Notebook: redesigning a 64-residue minibinder against a BON domain-containing protein

The target is a BON domain-containing protein from Sinorhizobium; the sequence used may be one domain of it.

Target sequence: MSDTSNIFHVFPKKTKKRSEEPDIETAVTQALSSTGALDASYVFVTADGAEVTLAGWVHTRREIATAIDIACSVSGVRAVRNELSLD

Starting binder sequence: SEKLEKMYREEILKAANSGDVKKVLKIAKKMSTKEQRETMAEIAEESPYKIIRKIASSFAAKLA

Every structure and every statement about binding below comes from computational prediction, not from laboratory measurement.

1. With K to R at position 54 in place, binding to the target is predicted to be about the same as for the current lead, here the starting design. K54 sits on the binder's helix 4, where it forms a salt bridge with the target's E25 and packs against T46. R54 keeps both contacts and adds an H-bond to the backbone of the target's A47. Arginine preserves the positive charge that E25 favors, which probably explains why little changes. The mutation is not carried forward.

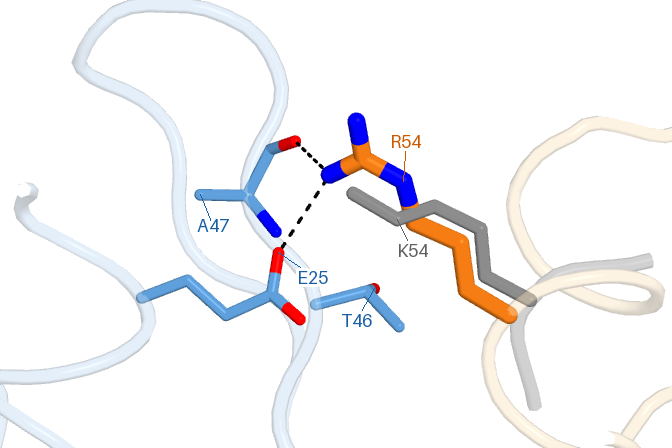
Close-up of K to R at position 54, with the old side chain in gray, the new one in orange and the target's E25, T46 and A47 in blue. Here and below, any dashes link polar atoms that lie close in one sampled model; the description keeps to bonds found in a majority of the models.

2. Owing to K to Y at position 29, the complex weakens in the prediction. K29, on the binder's helix 2, packs against the target's W57 and forms a salt bridge with D87. The model gives no reliable placement for Y29, so its new contacts are unknown. Tyrosine is aromatic and could in principle suit W57, but it has no positive charge to offer D87, and that loss may be the cost. The current lead stays as it was.

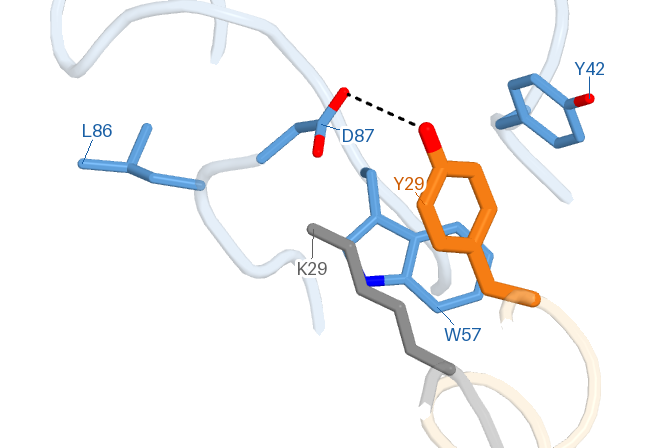
Close-up of K to Y at position 29, with the target's Y42, W57, L86 and D87.

3. With K to E at position 22, L to F at position 25, I to V at position 51 and F to Q at position 59 in place, predicted binding falls by a wide margin. In the current lead, K22 packs against the target's E83, L25 against A55 and W57, I51 against T53, and F59 against F44 and W57. The mutant's pose is too uncertain to read. E22 would put a negative charge near E83, and Q59 would replace an aromatic ring with a polar chain; either may contribute, but the four mutations cannot be separated. None is kept.

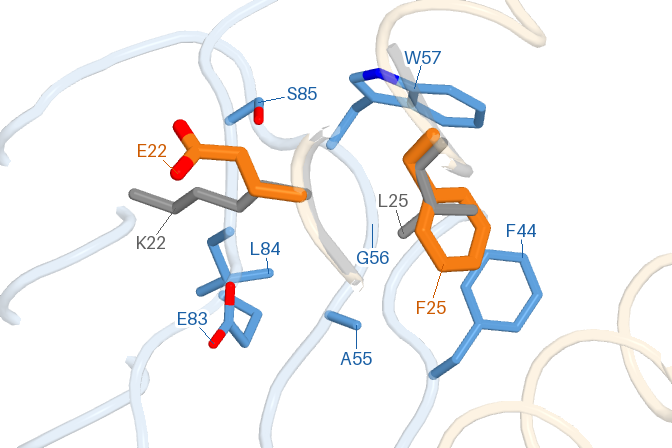
Close-up of K to E at position 22 and L to F at position 25, the mutant laid onto the earlier design's pose, with the target's F44, A55, G56, W57, E83, L84 and S85.

4. On this prediction, L to F at position 25, I to L at position 51, K to I at position 54 and K to N at position 62 would together make binding weaker. Before the change, L25 packs against the target's A55 and W57, I51 against T53, and K54 against T46 while pairing with E25. K62, near the end of helix 4, packs against Y42 and F44 and H-bonds to the backbone of S41. The new contacts cannot be trusted. I54 cannot pair with E25, a plausible part of the loss, though the blame stays shared. The starting design remains the current lead.

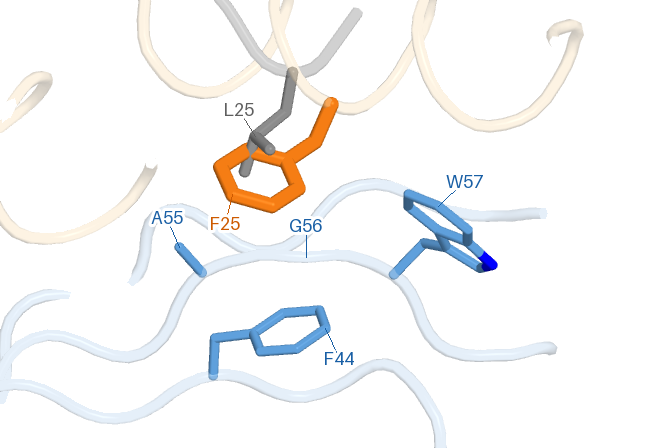
Close-up of L to F at position 25, with the target's F44, A55, G56 and W57.

5. Within the binder, the combined change of K to Y at position 22, K to R at position 29, I to N at position 55 and K to Y at position 62 greatly decreases its predicted affinity for the target. The current lead has K22 on E83, K29 on W57 and D87, I55 on T46 and A55, and K62 on S41, Y42 and F44. No dependable pose emerges for the mutant. N55 would place a polar group where a greasy one packs, which may hurt, but nothing here isolates it. All four mutations are dropped.

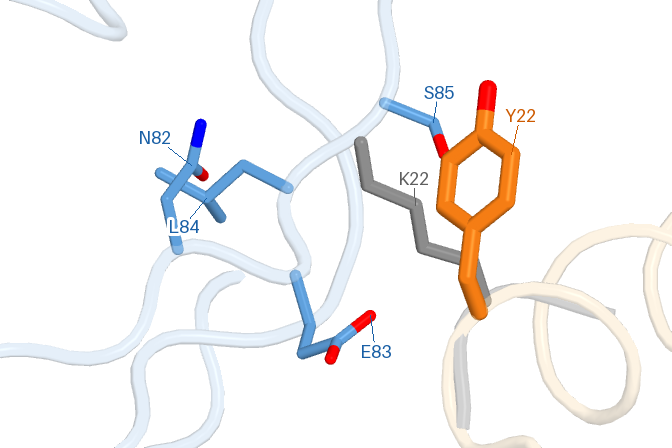
Close-up of K to Y at position 22, the mutant laid onto the earlier design's pose, with the target's N82, E83, L84 and S85.

6. With T to S at position 39 in place, binding to the target is predicted to be about the same as for the current lead. This residue lies on the binder's helix 3 and has no steady contact with the target, either as T39 or as S39. A small hydroxyl side chain replaces a slightly larger one away from the interface, so a level result is unsurprising. The mutation is not adopted.

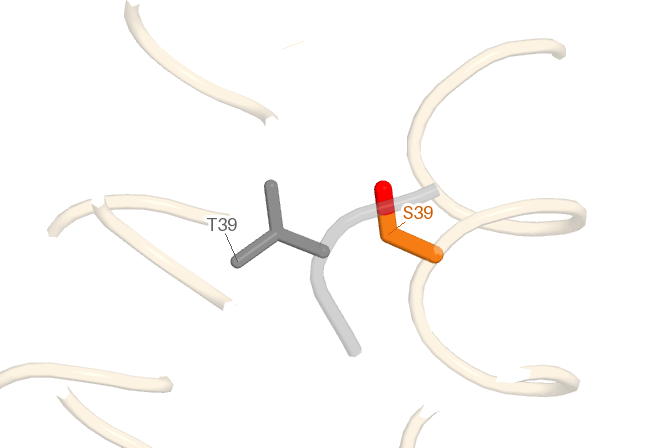
Close-up of T to S at position 39; no target residue is close enough to be drawn.

7. Owing to I to Y at position 51, the complex neither gains nor loses noticeably in the prediction. I51, on helix 4, packs against the target's T53; Y51 packs against T46 instead, and the neighboring I55 loses its contact with A55. The larger aromatic ring finds a different partner, and this exchange may roughly balance out. The current lead is unchanged.

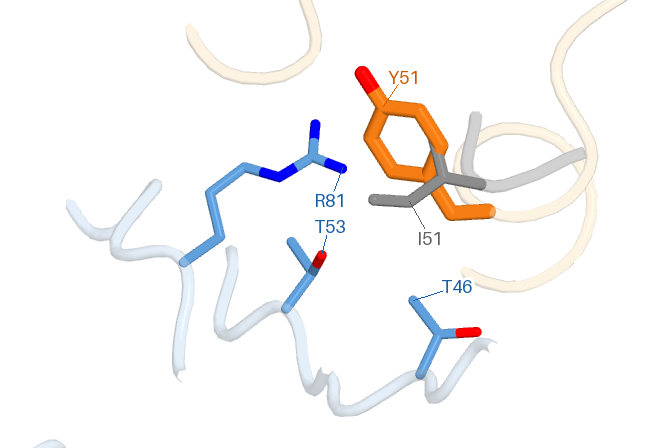
Close-up of I to Y at position 51, with the target's T46, T53 and R81.

8. With K to R at position 62 in place, predicted binding stays level. K62 H-bonds to the backbone of the target's S41 and packs against Y42 and F44. R62 keeps the S41 bond and the F44 contact, adds an H-bond to the backbone of V43, and gives up Y42. Both side chains are long and positively charged, so arginine can probably do much the same job. The lysine stays.

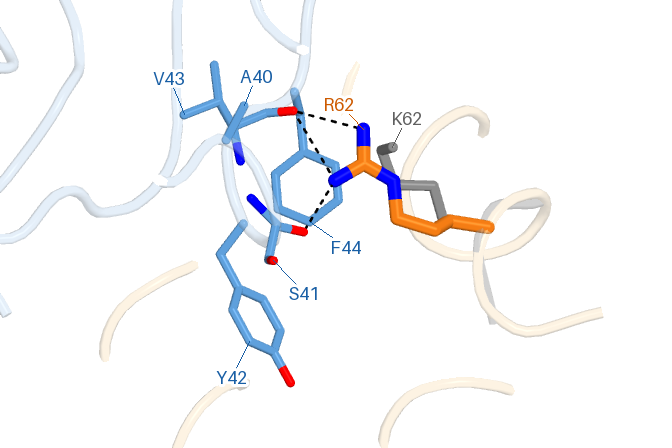
Close-up of K to R at position 62, the old binder laid onto the new pose, with the target's A40, S41, Y42, V43 and F44.

9. On this prediction, I to V at position 55 would make binding no different. Both I55 and V55 pack against the target's T46 and A55, while the binder's K50 gains a contact with D48. Valine is only slightly smaller and equally greasy, which likely accounts for the small effect. The starting design is still the current lead.

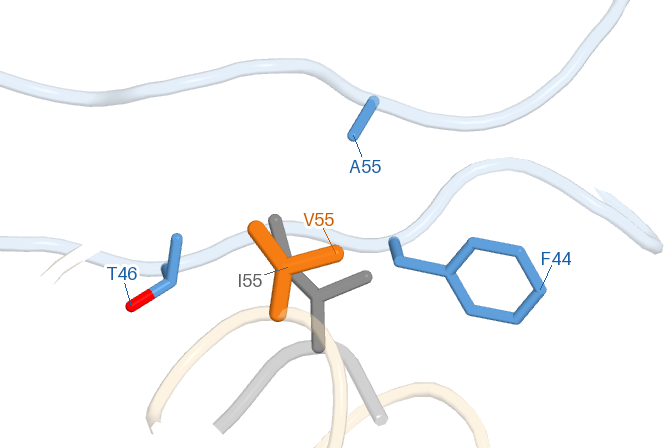
Close-up of I to V at position 55, with the target's F44, T46 and A55.

10. Within the binder, the combined change of K to H at position 29, I to T at position 51, K to R at position 54 and S to K at position 58 greatly increases its predicted affinity for the target. H29 still packs against W57 but trades the salt bridge with D87 for an H-bond. T51 keeps T53. R54 packs against T46 and H-bonds to the backbone of A47, while K58 takes over the salt bridge with E25 and packs against V45 and T46; S58 had touched only F44. L25 loses W57. The added positive charge at position 58 may help, but credit belongs to the set. All four mutations are carried forward in a new current lead.

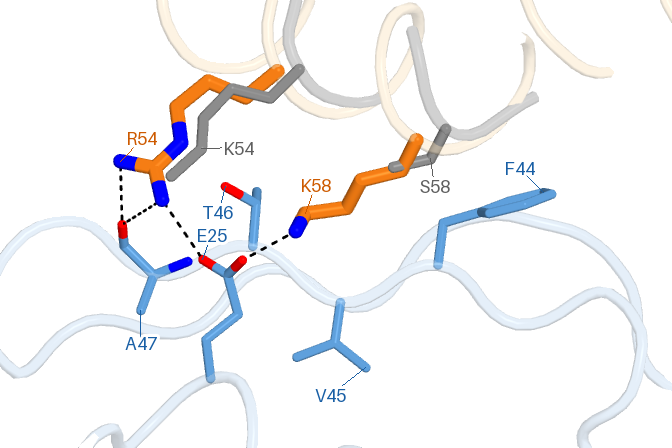
Close-up of K to R at position 54 and S to K at position 58, with the target's E25, F44, V45, T46 and A47.

11. With K to R at position 22, K to Q at position 50, K to M at position 58 and F to W at position 59 in place, binding to the target is predicted to be weaker than for the current lead. R22 gains a salt bridge with E83 and H-bonds to the backbone of N82 and L84, and L25 regains W57. Against that, Q50 loses K50's salt bridge with D48, M58 loses the one with E25, H29 loses its H-bond to D87, and I55 loses A55. W59 keeps F44 and W57. The lost charge pairs may outweigh the gains. None of the four is kept.

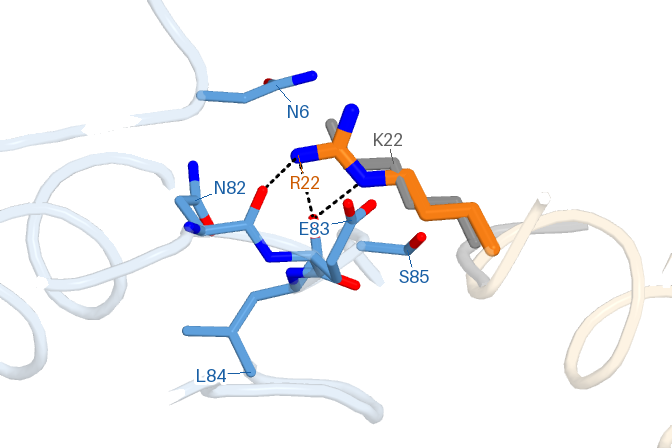
Close-up of K to R at position 22, with the target's N6, N82, E83, L84 and S85.

12. Owing to H to R at position 29, T to I at position 51, R to K at position 54 and K to N at position 58, the complex weakens sharply in the prediction. R29 holds W57 and gains a salt bridge with D87, I51 keeps T53, and K54 pairs with E25 while keeping its H-bond to the backbone of A47. N58 keeps only an H-bond to the backbone of V45. Elsewhere L25 gains W57, but I55 loses A55, F59 loses W57 and K62 loses Y42. The shorter, uncharged N58 may contribute, though the contacts do not fully explain so large a drop. The current lead stands.

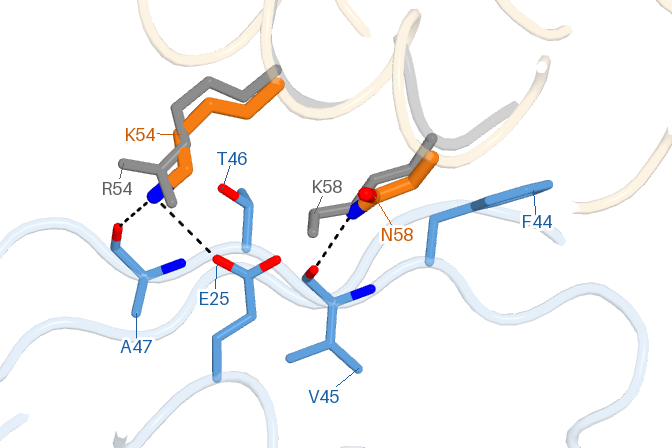
Close-up of K to N at position 58 and R to K at position 54, with the target's E25, F44, V45, T46 and A47.

13. With H to F at position 29, K to L at position 50, K to F at position 58 and K to E at position 62 in place, predicted binding falls heavily. The current lead has H29 on W57 and D87, K50 paired with D48, K58 paired with E25, and K62 reaching S41, Y42 and F44. The mutant's modelled position is too unsure to compare. Three positive charges vanish and one negative charge appears, a likely handicap beside acidic D48 and E25. All four mutations are rejected.

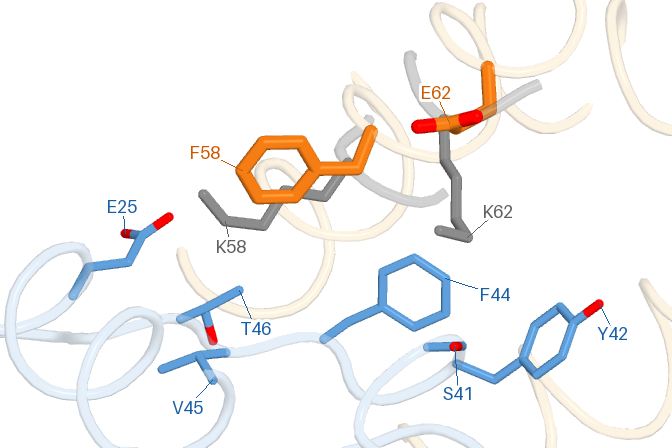
Close-up of K to F at position 58 and K to E at position 62, with the target's E25, S41, Y42, F44, V45 and T46.

14. On this prediction, K to R at position 26 would make binding no different. K26, on helix 2, only grazes the target's S85, and so does R26. Charge is conserved and the contact is marginal, so there is probably little to alter. K26 stays in the current lead.

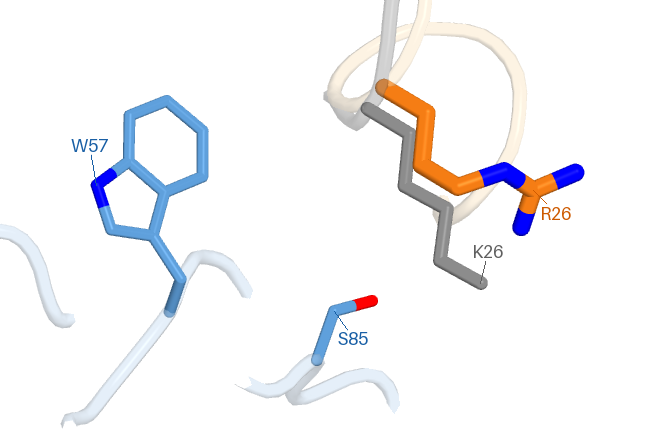
Close-up of K to R at position 26, with the target's W57 and S85.

15. Within the binder, the L to M change at position 25 greatly increases its predicted affinity for the target. L25 packs against A55; M25 packs against F44 and G56 instead. Nearby, F59 gains Y42, and H29 exchanges its H-bond to D87 for one to W57. Methionine is also greasy but longer and more flexible, which may let it reach F44. As the only mutation here, it earns the credit, and it joins the earlier four in a new current lead.

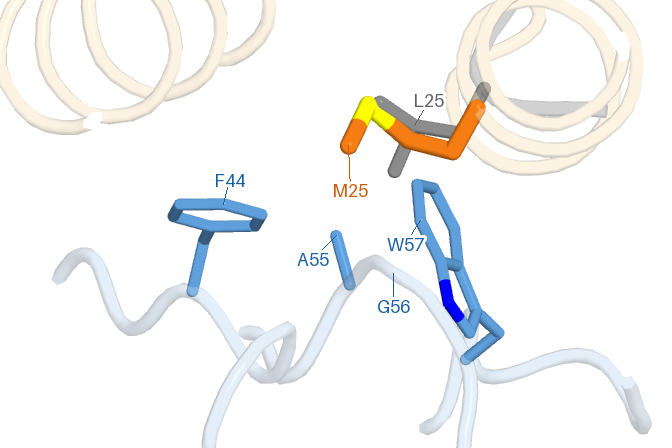
Close-up of L to M at position 25, with the target's F44, A55, G56 and W57.

16. With H to R at position 29 in place, binding to the target is predicted to be about the same as for the current lead. Both residues pack against W57 and D87, but R29 replaces H29's H-bond to W57 with a salt bridge to D87. A gained charge pair and a lost H-bond may offset each other. H29 is retained.

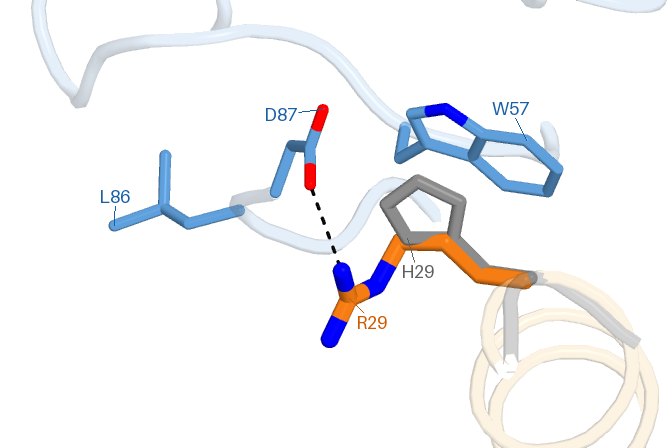
Close-up of H to R at position 29, with the target's W57, L86 and D87.

17. Owing to R to L at position 54, I to L at position 55, K to Q at position 58 and F to W at position 59, the complex weakens severely in the prediction. L54 keeps T46 only by packing, losing the salt bridge with E25 and the H-bonds to T46 and the A47 backbone. Q58 H-bonds to E25 and to the backbone of V45, but carries no charge. L55 gains F44, while W59 loses Y42. Removing both positive partners of E25 is a plausible cause, though the mutations are not separated. None is carried forward.

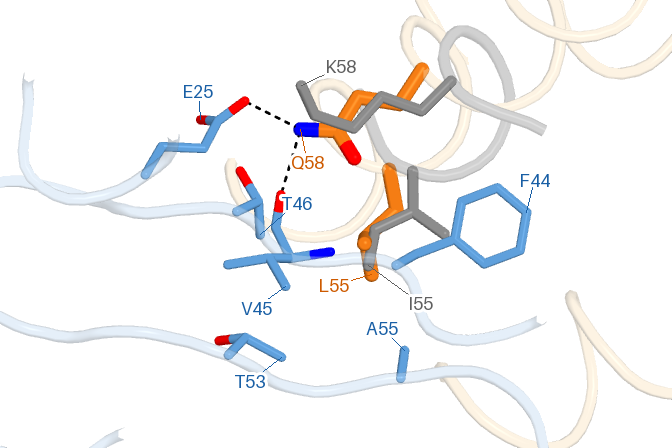
Close-up of I to L at position 55 and K to Q at position 58, with the target's E25, F44, V45, T46, T53 and A55.

The overall best is the mutant from trial 15: the starting design plus L25M, K29H, I51T, K54R and S58K. It is predicted to bind far more strongly than the start.

Final binder sequence: SEKLEKMYREEILKAANSGDVKKVMKIAHKMSTKEQRETMAEIAEESPYKTIRRIASKFAAKLA

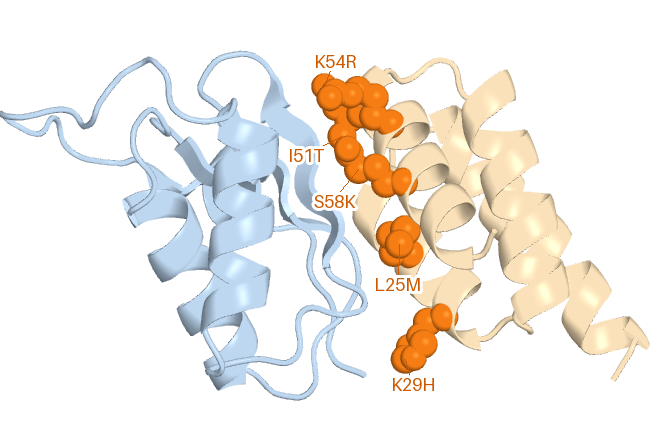
The whole final complex, with the target in pale blue, the binder in pale orange and the side chains that differ from the start as orange spheres.

What this target wants, as far as the predictions favor, is a binder presenting two helices with greasy centers and positively charged edges. On helix 4, positions 54 and 58 face acidic E25. Lysine and arginine are interchangeable at 54 when tested alone, and lysine at 58 belongs to the best design; uncharged replacements at either site appear only in weaker combinations. Position 62 accepts lysine or arginine beside S41 and F44, while N, Y and E all occur in losing sets.

Position 55 wants a modest greasy side chain, I or V, against T46 and A55. F59 is best left alone, since Q and W appear only in weaker mutants, though never by themselves. Position 51 is tolerant: I and Y score alike, and T sits in the best design.

On helix 2, methionine at 25 is the clearest single gain, whereas phenylalanine there appears only in losing groups. Position 29, beside W57 and D87, takes histidine or arginine equally well in the final setting; tyrosine weakens the starting design, and phenylalanine is doubtful. Lysine at 22 is a safe choice near E83, where a negative charge looks unwise, although no mutation there is tested alone.